# Nanobody substitutions against very short patch repair endonuclease

The target is very short patch repair endonuclease from Pseudomonadota.

Target sequence: MPDVVDAATRSRMMSGIRGKNTKPEMLLRRGLHARGLRYRLHARDLPGSPDMVFPARRAVLFVHGCFWHGHDCHLFRMPGSRPDFWRTKIERNREVDRRAVDALREAGWRVAVVWECALKGRTRRDPDAVLDACALWAREGGDWLEIRGRDE

Starting nanobody, numbered sequentially along the chain: EVQLLESGGGLVQPGGSLRLSCAASGFTFSDYAMSWVRQAPGKGPEWVSGINDDGTILYYARSVKGRFTISRDNSKNTLYLQMNSLRAEDTAVYYCARTKDIIDLVRQRANYDYRGQGTLVTVSS

Predicted complex (target, then binder):
Amino acid sequence: MPDVVDAATRSRMMSGIRGKNTKPEMLLRRGLHARGLRYRLHARDLPGSPDMVFPARRAVLFVHGCFWHGHDCHLFRMPGSRPDFWRTKIERNREVDRRAVDALREAGWRVAVVWECALKGRTRRDPDAVLDACALWAREGGDWLEIRGRDE
Amino acid sequence: EVQLLESGGGLVQPGGSLRLSCAASGFTFSDYAMSWVRQAPGKGPEWVSGINDDGTILYYARSVKGRFTISRDNSKNTLYLQMNSLRAEDTAVYYCARTKDIIDLVRQRANYDYRGQGTLVTVSS
């Protein structure tokens, strides 16, 4: 009889789903390292706890989840229940993000944000294109970079 | 003949909003990165924001991040700048510019091969 997924296969599928909680960050980490960039992870002393820090280039990079940070894209949907609570929560998160970025820039850091929609799903960009843009920006760029997913 | 025509400028009070548009013609718009450059009275040009060919990589000057949003619609050959929370310091002629090389956006340089005639934005009480 076909079609019953055995427990080991189900476990691997569930693990793959759960493992994707780090996949966008890992793609950027591995790809930027392969392009010769040196960085530190999750700087504990920096506002907003950037996902990657490039000290020699005075640059930080955030990988933002689109829902939690309220990105205007197809990955952001306001929950049906308790909309006022979630609206307030998301707006607070945006304000926290803004203050962290302001503090980083006051301390002389350049800031990049790569949105989740650029790295996964149907709006994702070519990973090499994202990595090339981030690497070029880290080496040569100005104050602010943002990368989002393609329009549908 | 490359043509870039800006519109949407005007007089607005501090804290107000404007949306600038730039209609592009005479070239394959979707092949080019684009920028907004502004020039305040008596000052040199200041690069404001840039966007790559498919609209997925966005660059902002420090002075406008969080207030301005660049976007494009390649089906309409149009570049946009949504300007919110306007300040007196934003008063300038705003130019749509075609960027020849993505490195100029990366380095925030007002280096372009074509520019429009501009649209005036005045922020005043």

All structures and effects on binding described here are computed predictions, not measurements.

## I57->R

For this binder, I57->R is predicted to hinder binding severely. In the starting design, I57 in CDR2 rests against the target's loop residue R125 and strand residue I147. With arginine there, no reliable binding pose emerges, plausibly because its positive charge repels R125. The starting design remains the running best.

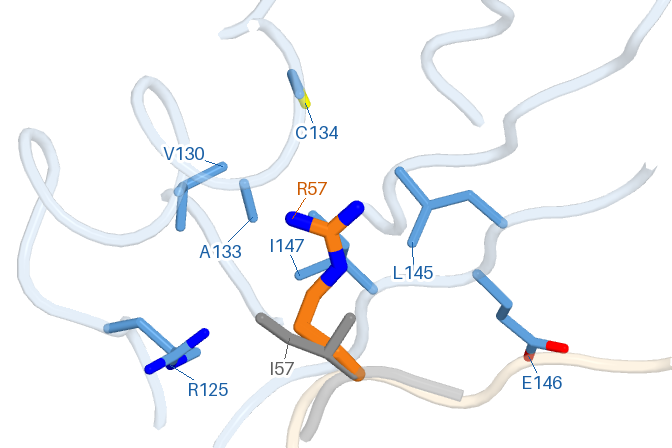
I57->R overlaid on the earlier pose, with the old side chain gray, the new one orange, and target residues including R125 and I147 blue. Only one of the repeated predictions is pictured each time, with dashes for its possible hydrogen bonds; some don't hold up in repeat predictions, and the text doesn't count them.

## L58->I

The L58->I variant is predicted to bind about as well as the running best. L58 in CDR2 touches target E146 and forms a backbone hydrogen bond with it. Isoleucine loses the packing but keeps the bond, which suggests that the backbone pairing matters more. Leucine stays.

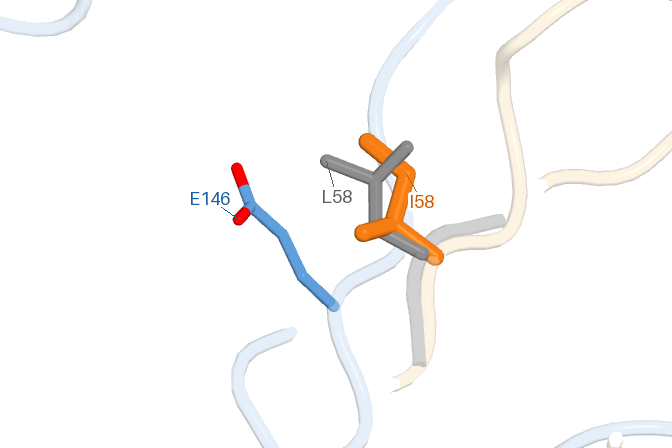
L58->I beside target E146, with the old binder overlaid on the new pose.

## T56->W/L58->H/I103->L

The T56->W/L58->H/I103->L variant is modelled as engaging the target less strongly than the running best. In CDR2, W56 reaches target A129, V130 and I147, but gives up threonine's hydrogen bond to R125 and its packing against R148 and R150. Binder I57 also loses touch with R125.

H58 keeps the backbone bond to target E146 and leans on R148, while L103 in CDR3 still meets target L136. The disturbance around R125 may outweigh the new hydrophobic contacts, though no single substitution can be blamed. None is kept.

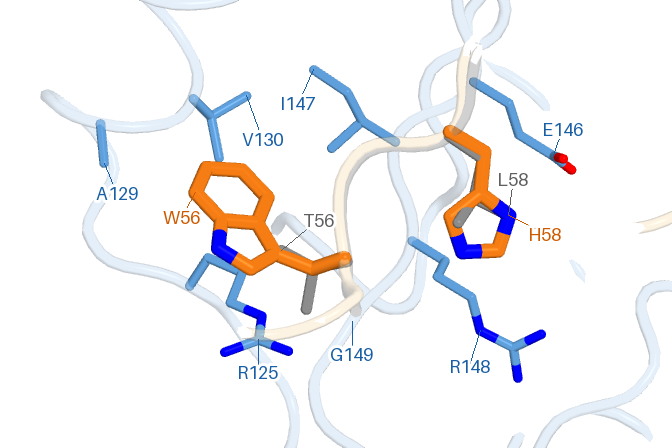
T56->W/L58->H among target residues including R125, V130, E146 and R148.

## L58->H

After L58->H alone, the predicted affinity is much lower. Where leucine pairs with target E146, histidine leaves the binder without a dependable pose, so L58 stays. The same histidine does hold its backbone bond alongside W56 and L103, a dependence on context that the contacts do not explain.

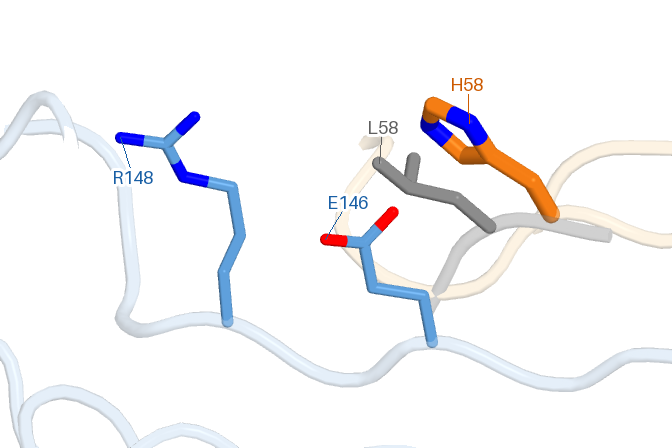
L58->H beside target E146 and R148.

## L58->N/Y59->V/I103->F

For L58->N/Y59->V/I103->F, the prediction is a large impairment. The original residues lie against target E146, L145 and L136, respectively, and the variant cannot be placed with confidence. CDR2 and CDR3 contacts change together, so the cause is unresolved and all three substitutions are dropped.

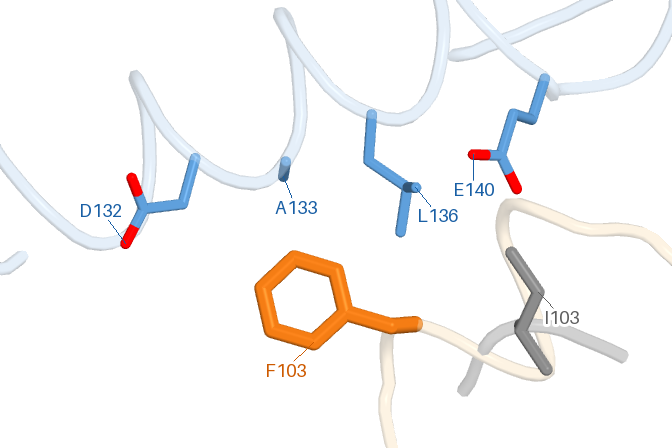
I103->F near target D132, A133, L136 and E140.

## I57->E

For this binder, I57->E is predicted to help binding. Glutamate gives up isoleucine's contact with target I147, but still lies along R125 and now forms a salt bridge with it. Charge complementarity is the likely reason, and it also fits the poor result with arginine here. This variant becomes the running best.

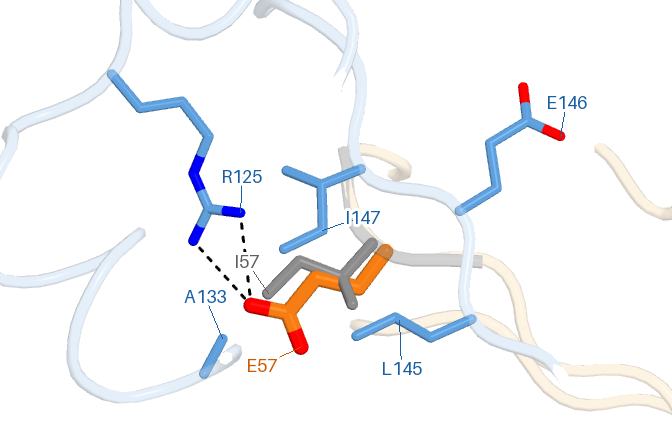
I57->E with target R125, I147 and their neighbours.

## E57->Q/L58->Y/V106->L

The E57->Q/L58->Y/V106->L variant is expected to be a far weaker binder than the running best. Beforehand, E57 pairs with target R125, L58 with target E146, and V106 in CDR3 touches target L136 while its backbone bonds to G142. Afterwards there is no credible pose. Neutral glutamine cannot form the salt bridge, but the two bulkier side chains may also contribute. The variant is set aside.

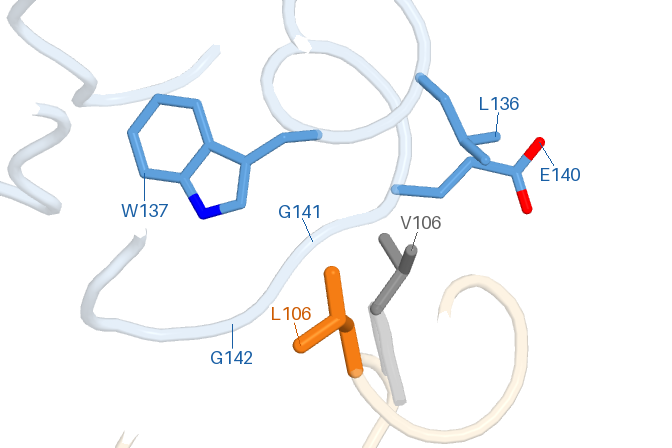
V106->L overlaid on the earlier pose, near target L136, W137 and G142.

## I102->V

The I102->V variant is predicted to engage the target far less strongly than the running best. I102 in CDR3 has no persistent target contact, yet shortening it by one carbon leaves the complex poorly defined. The contacts offer no explanation, although I102 may support the loop's shape. Isoleucine stays.

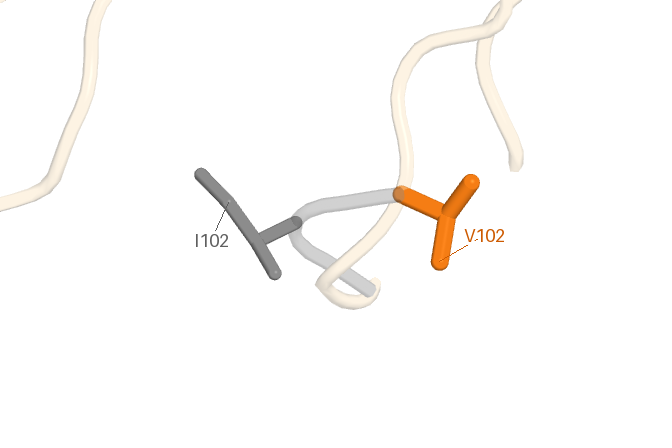
I102->V overlaid on the earlier pose, with no target residue close enough to draw.

## D54->Q/V106->N/R107->Y

After D54->Q/V106->N/R107->Y, the computed affinity is much lower. In the running best, D54 in CDR2 forms a salt bridge with target R150, and R107 in CDR3 forms one with target E140. The variant removes both binder charges and makes position 106, which faces target L136, polar. Any of these could explain why no convincing pose remains, and none is carried forward.

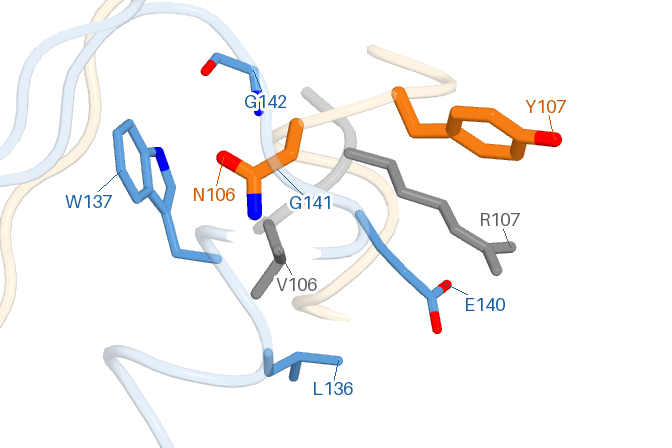
V106->N/R107->Y overlaid on the earlier pose, near target L136, E140 and G142.

## D31->K

For D31->K, the prediction is an improvement. Neither aspartate nor lysine at this CDR1 position makes a lasting contact with the target, so direct interactions do not account for it. The charge reversal might act through longer-range electrostatics or loop conformation. K31 joins E57 in the running best.

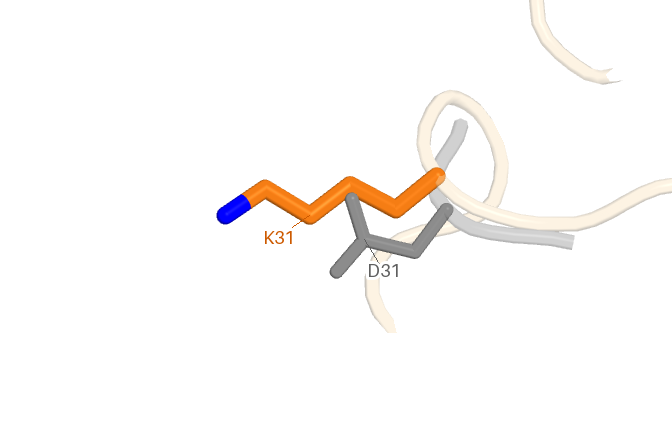
D31->K, with no target residue near enough to show.

## E57->I

For this binder, E57->I is predicted to hinder binding severely. Restoring the starting residue recovers the contact with target I147 and keeps the packing against R125, but removes the salt bridge. This supports the inference that the charge pair is worth more than the hydrophobic contact, even with K31 present. E57 stays.

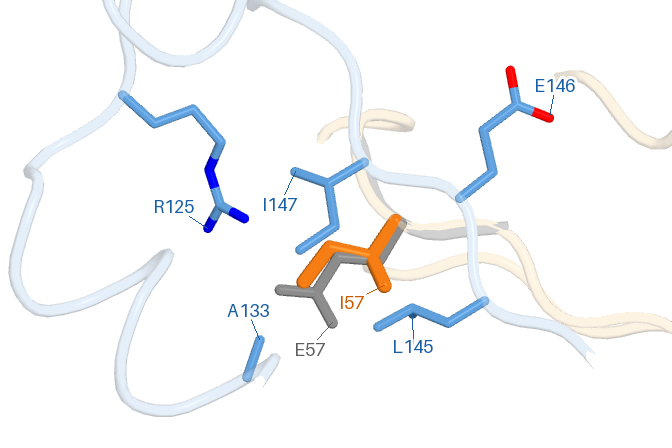
E57->I with target R125, I147 and nearby residues.

## N52->P/E57->Y/I103->V

The N52->P/E57->Y/I103->V variant is modelled as a much weaker binder than the running best. Before the change, N52 in CDR2 only grazes target R125, E57 bridges to that arginine, and I103 meets target L136. The variant has no trustworthy pose and is dropped. Losing the glutamate is a likely contributor, though proline could also distort CDR2 and valine could loosen the CDR3 contact.

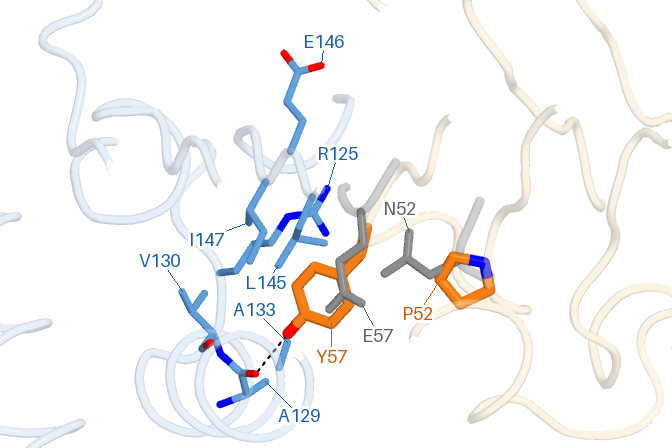
N52->P/E57->Y near target R125, V130, A133 and I147.

## V106->L

After V106->L alone, the predicted affinity is lower. Leucine keeps the contact with target L136 and the backbone bond to G142, and additionally reaches W137. No lost contact explains the decline; perhaps the longer side chain fits less comfortably against the helix. V106 stays.

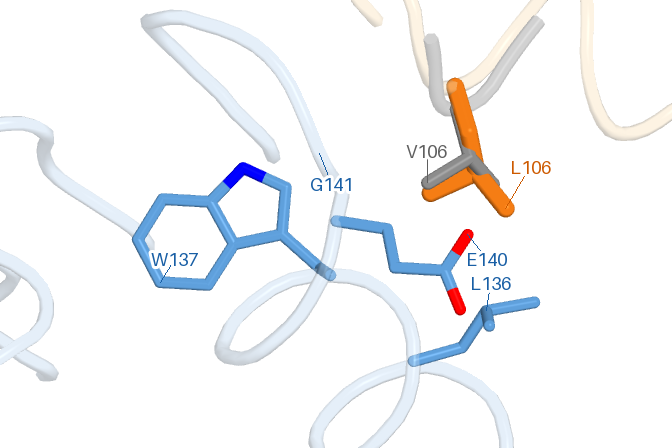
V106->L beside target L136, W137, E140 and G141.

## I103->P

For I103->P, a large impairment is expected. Isoleucine sits against L136 on the target helix, whereas the proline variant finds no well-defined pose. Proline restricts the backbone and removes its amide hydrogen, so it may reshape CDR3 as well as weaken the packing. I103 stays.

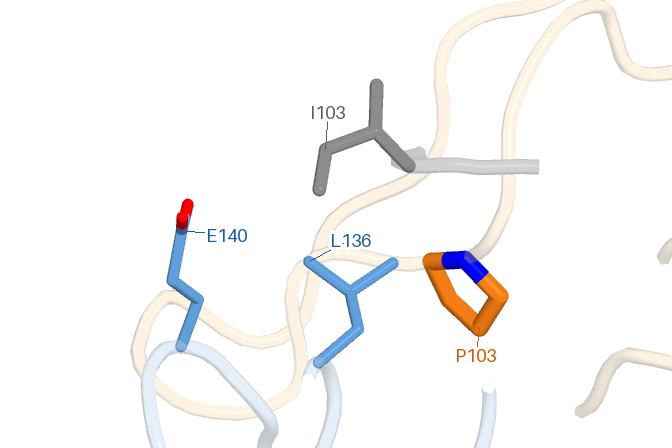
I103->P overlaid on the earlier pose, beside target L136 and E140.

## E57->K

For this binder, E57->K is predicted to hinder binding greatly. The salt-bridge partner of target R125 becomes a positive residue, and the binder can no longer be placed reliably. Lysine thus behaves like arginine here, consistent with charge repulsion. The running best keeps E57.

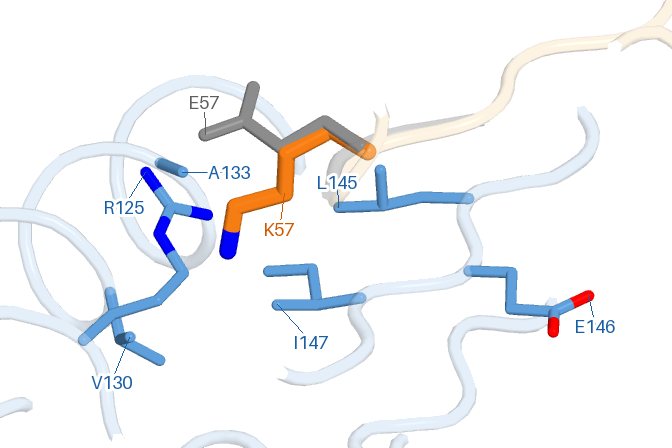
E57->K overlaid on the earlier pose, near target R125 and I147.

## T99->I/D101->N/R109->I

The T99->I/D101->N/R109->I variant is predicted to be a stronger binder than the running best. None of these CDR3 positions contacts the target consistently, before or after. Their neighbours do gain contacts: binder I103 now reaches target E140, and binder V106 reaches target W137. The loop may settle more closely against the helix, but the credit cannot be divided among the substitutions. All three are carried forward.

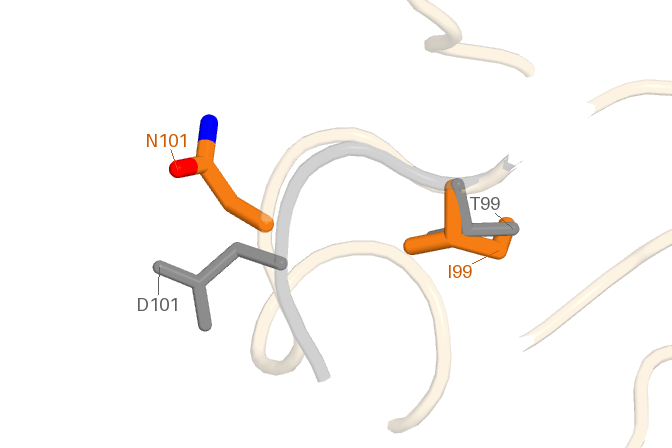
T99->I/D101->N, with no target residue close enough to draw.

## A110->I

The A110->I variant is computed to engage the target far less strongly than the running best. A110 in CDR3 makes no sustained target contact, yet isoleucine leaves the pose uncertain. The interface contacts do not explain this; the added bulk may disturb the loop internally. Alanine stays.

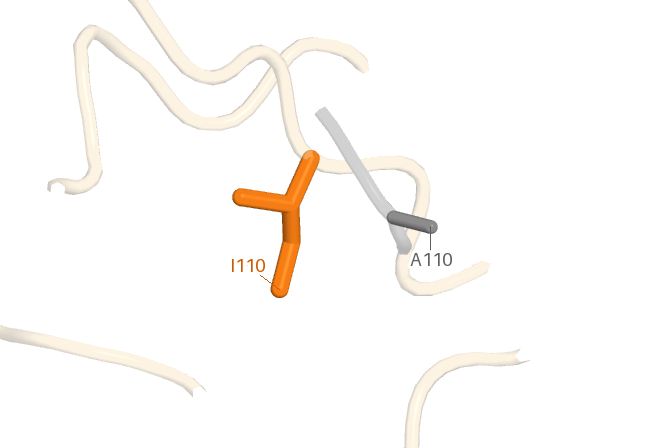
A110->I overlaid on the earlier pose, with no target residue near enough to show.

## Y59->L

After Y59->L, the expected affinity is much lower. Y59 in CDR2 lies against L145 on the target strand, and leucine yields no reliable complex. Hydrophobicity alone seems insufficient here, and the reach or flat shape of the tyrosine ring may matter. Y59 stays.

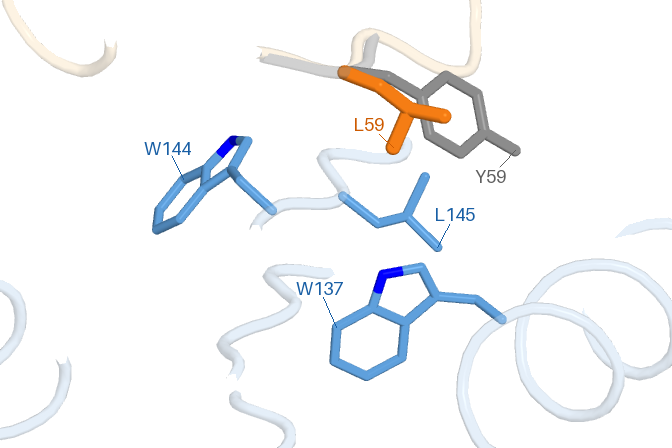
Y59->L overlaid on the earlier pose, near target W137, W144 and L145.

## The final design: D31->K/I57->E/T99->I/D101->N/R109->I

The best design overall has a confidently modelled interface and is predicted to bind far better than the starting nanobody.

Final sequence: EVQLLESGGGLVQPGGSLRLSCAASGFTFSKYAMSWVRQAPGKGPEWVSGINDDGTELYYARSVKGRFTISRDNSKNTLYLQMNSLRAEDTAVYYCARIKNIIDLVRQIANYDYRGQGTLVTVSS

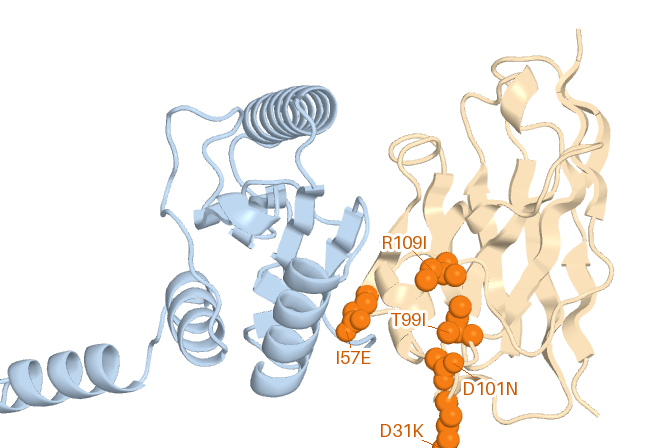
The whole final complex, with the target pale blue, the binder pale orange and the side chains that differ from the start as orange spheres.

## What the predictions favor

The predictions favor a CDR2 that pairs with the target strand and the loop just beyond it, through backbone bonds from binder L58 to target E146 and from binder T56 to target R148. The clearest side-chain preference is glutamate at binder position 57, opposite target R125, which also hydrogen-bonds to binder T56. Position 58 accepts leucine or isoleucine, and position 59 favors tyrosine over leucine against target L145.

On the target helix, they favor aliphatic I103 and compact V106 from CDR3 against target L136 and, for V106, W137 and the backbone of G142. Binder R107 supplies a salt bridge to target E140, though it is never changed alone. Binder Q108 and framework residues Y60, R62 and K65 cover target R105 and G142 to W144, and their preferences are untested.

Away from the interface, the predictions favor binder K31 and the combination of I99, N101 and I109, with I102 and A110 left intact. The binder changes to avoid are a positive charge or loss of the acid at 57, histidine alone at 58, leucine at 59 or 106, valine at 102, proline at 103 and bulky isoleucine at 110.